Side-chain changes in a minibinder against a DUF177 domain-containing protein

The target was a DUF177 domain-containing protein from Actinomycetota.

Target sequence: MSALRIDVSDLLTHPGARRSVHLEDEVEDLRGSAASVTGPISLDLTLEHITDGVVVRGRLGATWRGECSVCLRDLEEPLDVVVDELFESDPVEGETYPLEGHEIDLEQLVRDSLVVELPLAPHCAEPCAAPVIDEDNEDQPKDPRWAVLEELKLD

Starting binder: QERRRYRERLINQVFADFEFFLELYERLGGKRPRFQEQFEELLERTKEIFERLGEDDRELLEEAIEEMEEVREKVEKLEEERRERRRRRRRRRQ

Predicted starting complex, target first:
Amino acid sequence: MSALRIDVSDLLTHPGARRSVHLEDEVEDLRGSAASVTGPISLDLTLEHITDGVVVRGRLGATWRGECSVCLRDLEEPLDVVVDELFESDPVEGETYPLEGHEIDLEQLVRDSLVVELPLAPHCAEPCAAPVIDEDNEDQPKDPRWAVLEELKLD
Amino acid sequence: QERRRYRERLINQVFADFEFFLELYERLGGKRPRFQEQFEELLERTKEIFERLGEDDRELLEEAIEEMEEVREKVEKLEEERRERRRRRRRRRQ
């Protein structure tokens, strides 16, 4: 936790200054509906002082774990996420992050950047055995209402 | 009976995933452009689950479709709000 709070006083006194941050840390309770980040998170970032504040760019590395949505076996896969975010004195919720005096706190940036990459319905790479329902032979009982879900796709 | 409970858990998880997806989109949609990929993956998963469930789950299929339509409507509203915020930011910078 405290390793993610970074004093940027030196950057703020030199316009255009840059500083690299390379560290590993753990962040608790980083989870979605079906998967969680486990183990250490690696940060490989560059901080740069620009007119509007401090820009943080780079990559986060992590691992997620969850259970297959069908067979419940454990799944575990890497995450590699690109970061390009601004810390500023008058932050915009959902868009930029707070620059608090001469510190930035990377924790929320890390949480946000990883949580949106967690799978919602994780599944095995191969089809898995689940109880097959049934009875009659199956004629492809596709309810036409499934077509409406394809129309909800976004550009 | 145990298999029926298992099926209900699968379906309830699909609805939970869509609800969580909407929460993420409302909070982080302006930062994260992967929304379309996540939504498409969730749609495909939903279709796979319902193809395995059969006619006995027709009511649950109808509920899933209604939930997806609610998500779509909320996304359209949030996209409109996000576009307006971007226009205001551009005007202030000029």
């Amino acid at each position: 936790m405290s390793a993610l709070r970074i004093d940027v006083s030196d950057l703020l006194t030199h316009p255009g200054a840059r500083r690299s941050v390379h560290l590993e840390d753990e962040v608790e309770d980083l989870r979605g509906s079906a998967a969680s980040v486990t183990g250490p998170i690696s940060l490989d970032l560059t901080l740069e002082h620009i007119t509007d504040g401090v820009v943080v760019r780079g990559r986060l590395g992590a691992t997620w774990r969850g259970e297959c949505s069908v067979c419940l076996r454990d799944l575990e896969e890497p995450l590699d996420v690109v970061v390009d975010e601004l810390f500023e004195s008058d932050p915009v919720e959902g868009e930029t992050y707070p620059l608090e005096g001469h510190e930035i706190d990377l924790e929320q940036l890390v949480r946000d950047s990883l949580v949106v990459e967690l799978p919602l319905a994780p599944h095995c790479a191969e089809p898995c055995a689940a109880p097959v329902i049934d009875e009659d032979n199956e004629d492809q009982p596709k309810d036409p209402r499934w077509a409406v879900l394809e129309e909800l796709k976004l550009d | 009976q145990e298999r029926r409970r298992y099926r209900e858990r699968l379906i309830n998880q699909v609805f939970a995933d869509f609800e969580f997806f909407l929460e993420l989109y409302e909070r982080l949609g302006g930062k994260r452009p992967r929304f379309q990929e996540q939504f498409e993956e969730l749609l495909e998963r939903t279709k796979e689950i319902f193809e395995r469930l059969g006619e006995d789950d027709r009511e649950l299929l109808e509920e899933a479709i209604e939930e997806m339509e609610e998500v779509r409507e909320k996304v359209e509203k949030l996209e409109e709000e996000r576009r307006e915020r971007r226009r205001r930011r551009r005007r202030r910078r000029q």

All structures and effects on binding were computed, and none has been tested experimentally.

1. Under L28K and R89L, interaction with the target was predicted to be strongly disfavoured. Binder Leu28 had rested against target Asp112 and Val116, and binder Arg89 had formed a salt bridge with target Glu95. The variant could not be placed reliably, so lost nonpolar packing and lost charge pairing were only possible causes. The starting design was kept.

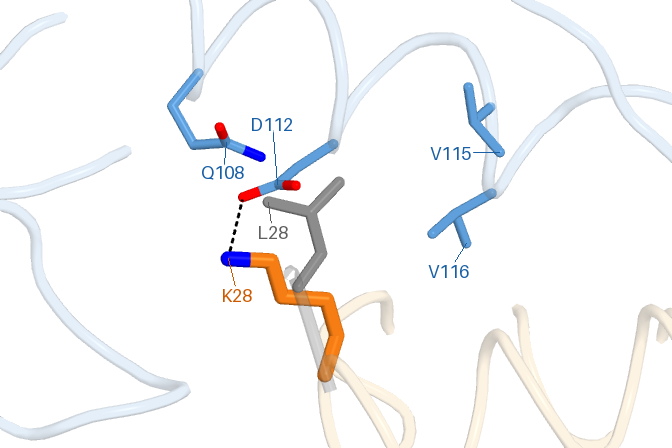
L28K near target Gln108, Asp112, Val115 and Val116, with the old side chain gray, the new one orange and target residues blue. Each close-up shows one of several predicted models, with close polar atoms joined by dashes; the text goes by what most predictions agree on, which may be fewer bonds.

2. Once K31R, Q36E and V75A were introduced, the modelled binder bound more loosely. Binder Arg31 added hydrogen bonds to target Gly94 and Tyr97 and a salt bridge to Asp112. However, binder Glu36 lost the glutamine's contacts with target Leu154 and Asp155, perhaps through repulsion by that acidic chain end, and the binder moved. Binder position 75 stayed outside the interface. The changes were dropped.

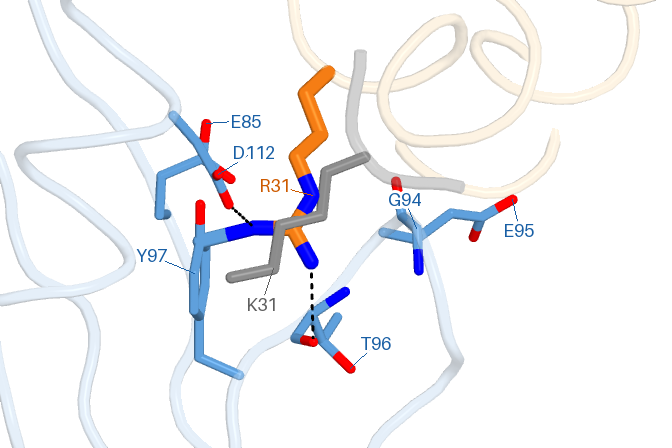
K31R near target Gly94, Glu95, Tyr97 and Asp112.

3. In the prediction, Q36R and E62R seemed to hurt binding. Binder Arg36 also lost target Leu154 and Asp155, so charge repulsion could not explain both substitutions there. Reversing the charge at binder position 62 removed a salt bridge to target Arg145, and the displaced binder lost hydrogen bonds to the backbone of target Ser33 and Val70. The starting design remained the best design so far.

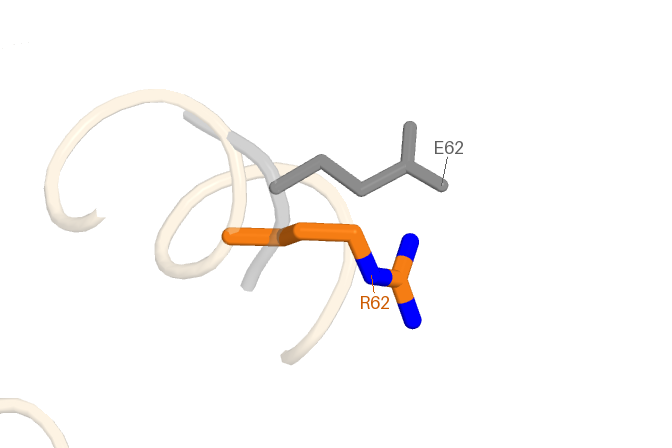
E62R, with the old binder overlaid on the new pose and no target residue near enough to draw.

4. With D17S and R93W, the predicted affinity rose. Binder Ser17 kept the aspartate's hydrogen bond to target Ser33 and also reached Leu120, bonding to its backbone. Binder Trp93, replacing an unengaged arginine in helix 3, lay against target Ile50, Val55, Leu86 and Thr96 and hydrogen-bonded to Asp84 and Arg57. Its large ring plausibly suited this mostly nonpolar patch, although either change could have contributed. Both were carried forward.

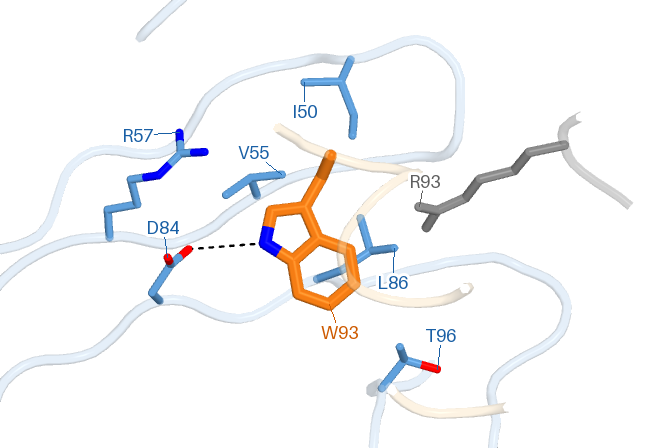
R93W among target Ile50, Val55, Arg57, Asp84, Leu86 and Thr96, with the old binder overlaid on the new pose.

5. Under R5E, R34I and R45V, the computed interaction was favoured. In binder helix 2, Ile34 traded a salt bridge with target Glu117 for packing against it, while Val45 still touched target Ala121 and His123 without the arginine's hydrogen bond. The binder moved, and its Glu48 bonded to target His123 instead. Shorter side chains may have seated the helix better. Binder position 5 made no lasting contact. This became the best design so far, and the base for the following steps.

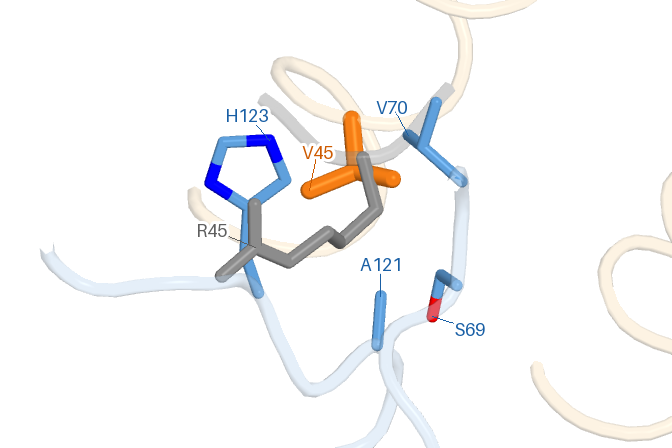
R45V near target Val70, Ala121 and His123, with the old binder overlaid on the new pose.

6. Once L22F, Y25W and I34N were made, the binder was predicted to bind far more loosely. In binder helix 1, Phe22 lost the leucine's packing with target Leu152 and Leu154, and Trp25 lost a marginal contact with the latter, suggesting that the larger rings fitted poorly. Binder Asn34 hydrogen-bonded to target Glu117, apparently without compensating. The changes were discarded.

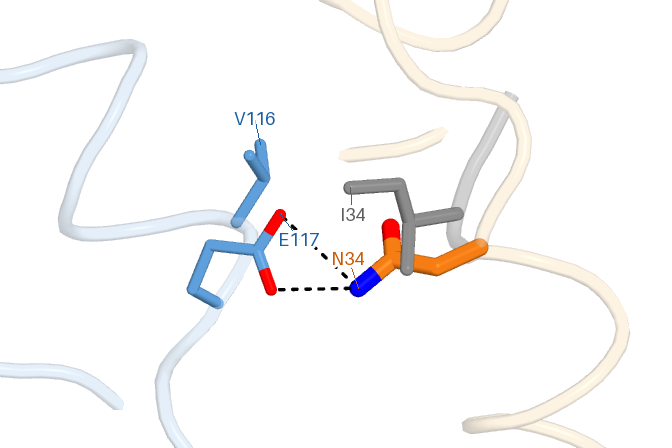
I34N beside target Val116 and Glu117.

7. S17V, V71M and Q94Y seemed to hurt modelled binding severely. Lacking a hydroxyl, binder Val17 lost the hydrogen bonds to target Ser33 and Leu120, and nearby binder Gln13 also let go of target Ser33. These losses probably outweighed binder Met71 packing against target Leu154 and binder Tyr94 bonding to target Arg57. None was retained.

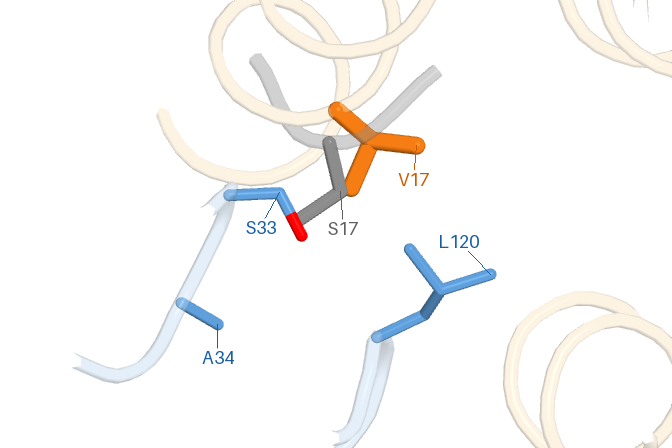
S17V near target Ser33, Ala34 and Leu120.

8. With L10F, L22Y and Q38S, the expected affinity fell. Binder Phe10 lost the leucine's hold on target Val70 and Leu72, and binder Tyr22 only grazed target Leu152. Binder Ser38 still touched target Leu120, as the glutamine had, so the aromatic replacements in helix 1 were the likelier cause. The variant was set aside.

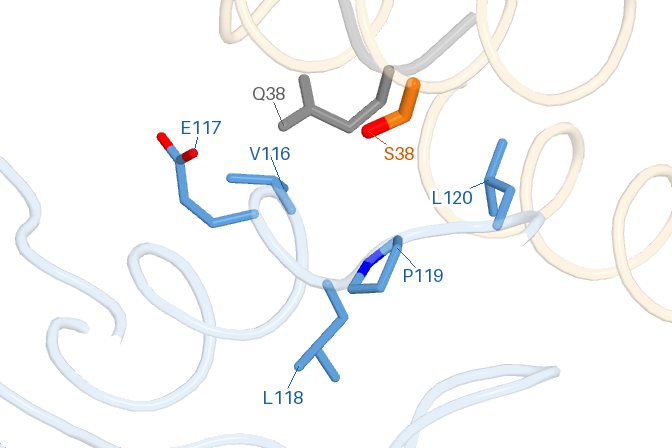
Q38S near target Val116, Leu118 and Leu120.

9. Under Q38M and W93R, the predicted interaction was disfavoured. The binder docked differently, with its Met38 against target Val116 rather than Leu120. Restoring arginine at binder position 93 gave up the packing with target Ile50, Val55, Glu85 and Leu86, consistent with an anchoring role for tryptophan, though not isolating it. The best design so far was unchanged.

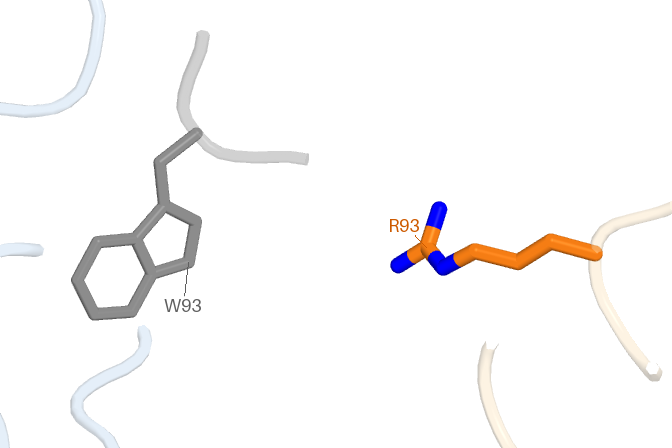
W93R, with the old binder overlaid on the new pose and no target residue within drawing range.

10. Once R7K, E48R and E67R were in place, the modelled binder bound about as before. Binder Lys7 lost only faint contacts, while binder Arg48 gave up the hydrogen bond to target His123. Binder Arg67 left target Trp146, but also removed an acid close to target Glu150. Relief of that repulsion, and new packing as the binder moved, may have offset the losses. The changes were not kept.

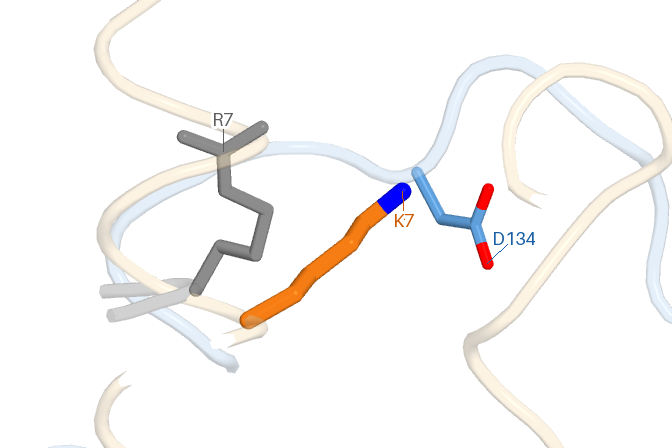
R7K near target Asp134, with the old binder overlaid on the new pose.

11. In the model, R3K, F18D and E48D seemed to hurt binding greatly. Binder position 3 remained peripheral, Asp18 lost the phenylalanine's contact with target Leu149, and binder Asp48 reached neither target Val70 nor His123. The binder also shifted. Since that histidine bond had been dispensable in step 10, replacing a nonpolar ring with a charge at position 18 was the likelier cause. The variant was dropped.

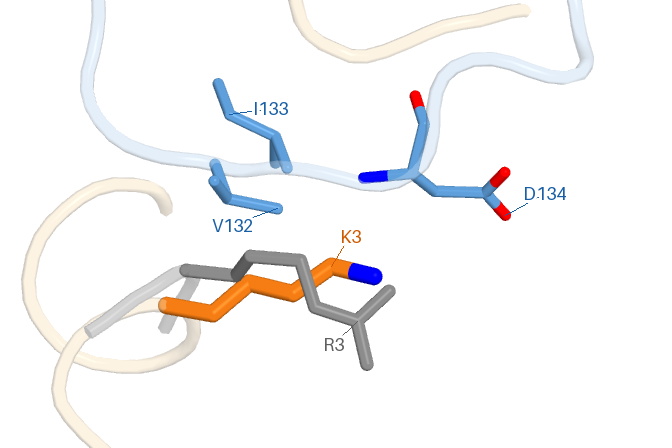
R3K near target Val132, Ile133 and Asp134, with the old binder overlaid on the new pose.

12. With F20I and L22F, the computed affinity fell sharply. The smaller binder Ile20 kept target Ser33 and Leu120 but no longer reached Gly32 or Val115. Binder Phe22 again lost target Leu152 and Leu154. Both changes thinned the packing of helix 1, so their effects could not be separated. Neither was kept.

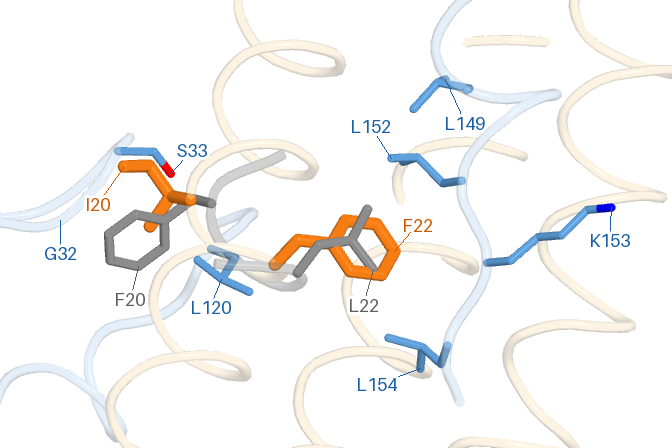
F20I and L22F near target Gly32, Ser33, Leu120, Leu152 and Leu154.

13. Under R52L, G54E and A64L, the predicted interaction was essentially unaffected. Binder Leu52 lost the arginine's hydrogen bonds to the backbone of target Cys128 and Ala130, and only brushed Val70 and Ala130. Binder positions 52 and 54 lost their backbone pairing with target Ile133, and binder Leu64 left target Trp146. The contacts did not explain this tolerance. The best design so far was retained.

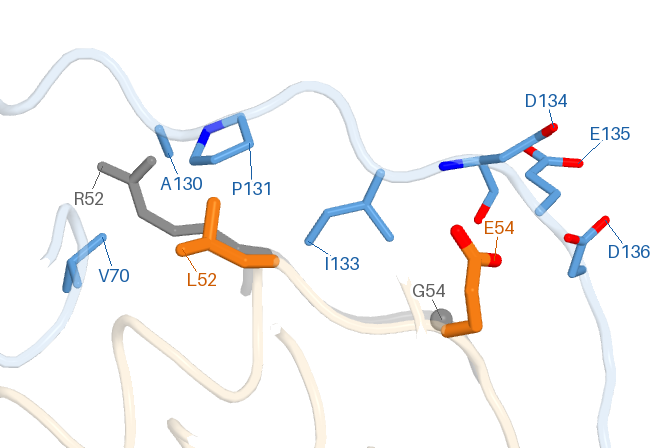
R52L and G54E near target Val70, Ala130 and Ile133.

14. Once R52A, E63D and Q94M were introduced, the binder was expected to bind much more loosely. It took up another orientation, with none of these residues engaging the target. Previously, binder Glu63 had been free and Gln94 had only skimmed target Arg57. Because leucine had been tolerated at binder position 52, loss of bulk there seemed a better explanation than loss of hydrogen bonds. The changes were discarded.

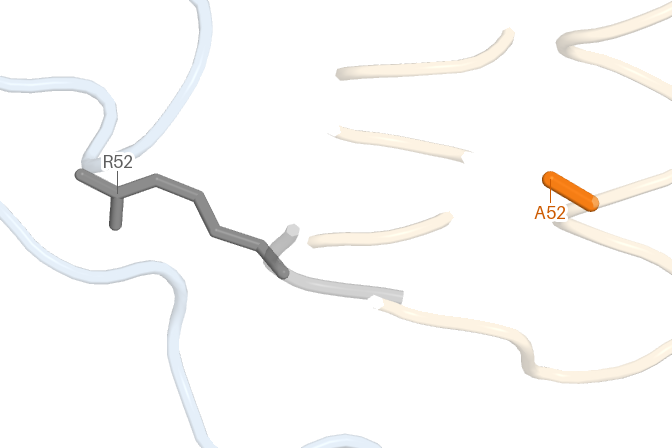
R52A, with the old binder overlaid on the new pose and no target residue close enough to show.

15. E23F and D56R seemed to hurt predicted binding. Binder Arg56, replacing an aspartate that grazed target Asn137, formed salt bridges with target Asp134 and Asp136. However, binder Phe23 lost the glutamate's slight contact with target Leu152, and binder Phe20 and Leu42 lost target Leu120 and Ala121, respectively. Exposed charge pairs may have been worth less than this packing. The changes were not carried forward.

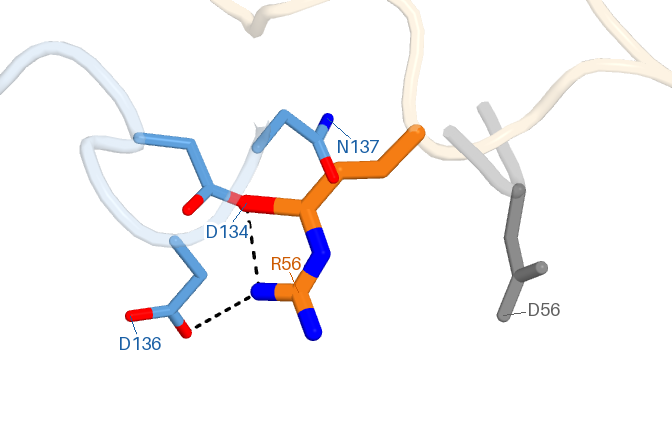
D56R near target Asp134, Asp136 and Asn137.

The best design overall came from step 5 and carried R5E, D17S, R34I, R45V and R93W. Its interface was modelled with confidence, and it was predicted to bind far better than the starting design.

Final binder: QERREYRERLINQVFASFEFFLELYERLGGKRPIFQEQFEELLEVTKEIFERLGEDDRELLEEAIEEMEEVREKVEKLEEERRERRRRRRRRWQ

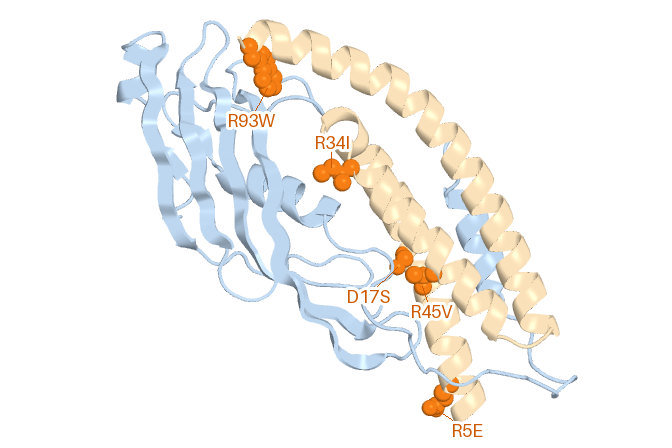
The final complex, with the target pale blue, the binder pale orange and side chains differing from the start as orange spheres.

The predictions favoured a closely fitted, largely nonpolar helix 1, although no change was tested alone. Binder Leu10 met target Val70 and Leu72, while binder Phe18 and Leu22 met the target's Leu149, Leu152 and Leu154 patch. Binder Phe20 and Leu28 lay along the target's Val115–Leu120 stretch. Binder position 17 suited a small hydrogen-bonding serine beside target Ser33 and Leu120. Elsewhere on the binder, the models favoured compact nonpolar residues at 34 and 45, some bulk at 52, and tryptophan at 93 against target Ile50, Val55 and Leu86. They argued against aromatic rings at binder positions 10 and 22, charges at 18 and 28, valine at 17, smaller side chains at 20, and new salt bridges gained at the expense of packing.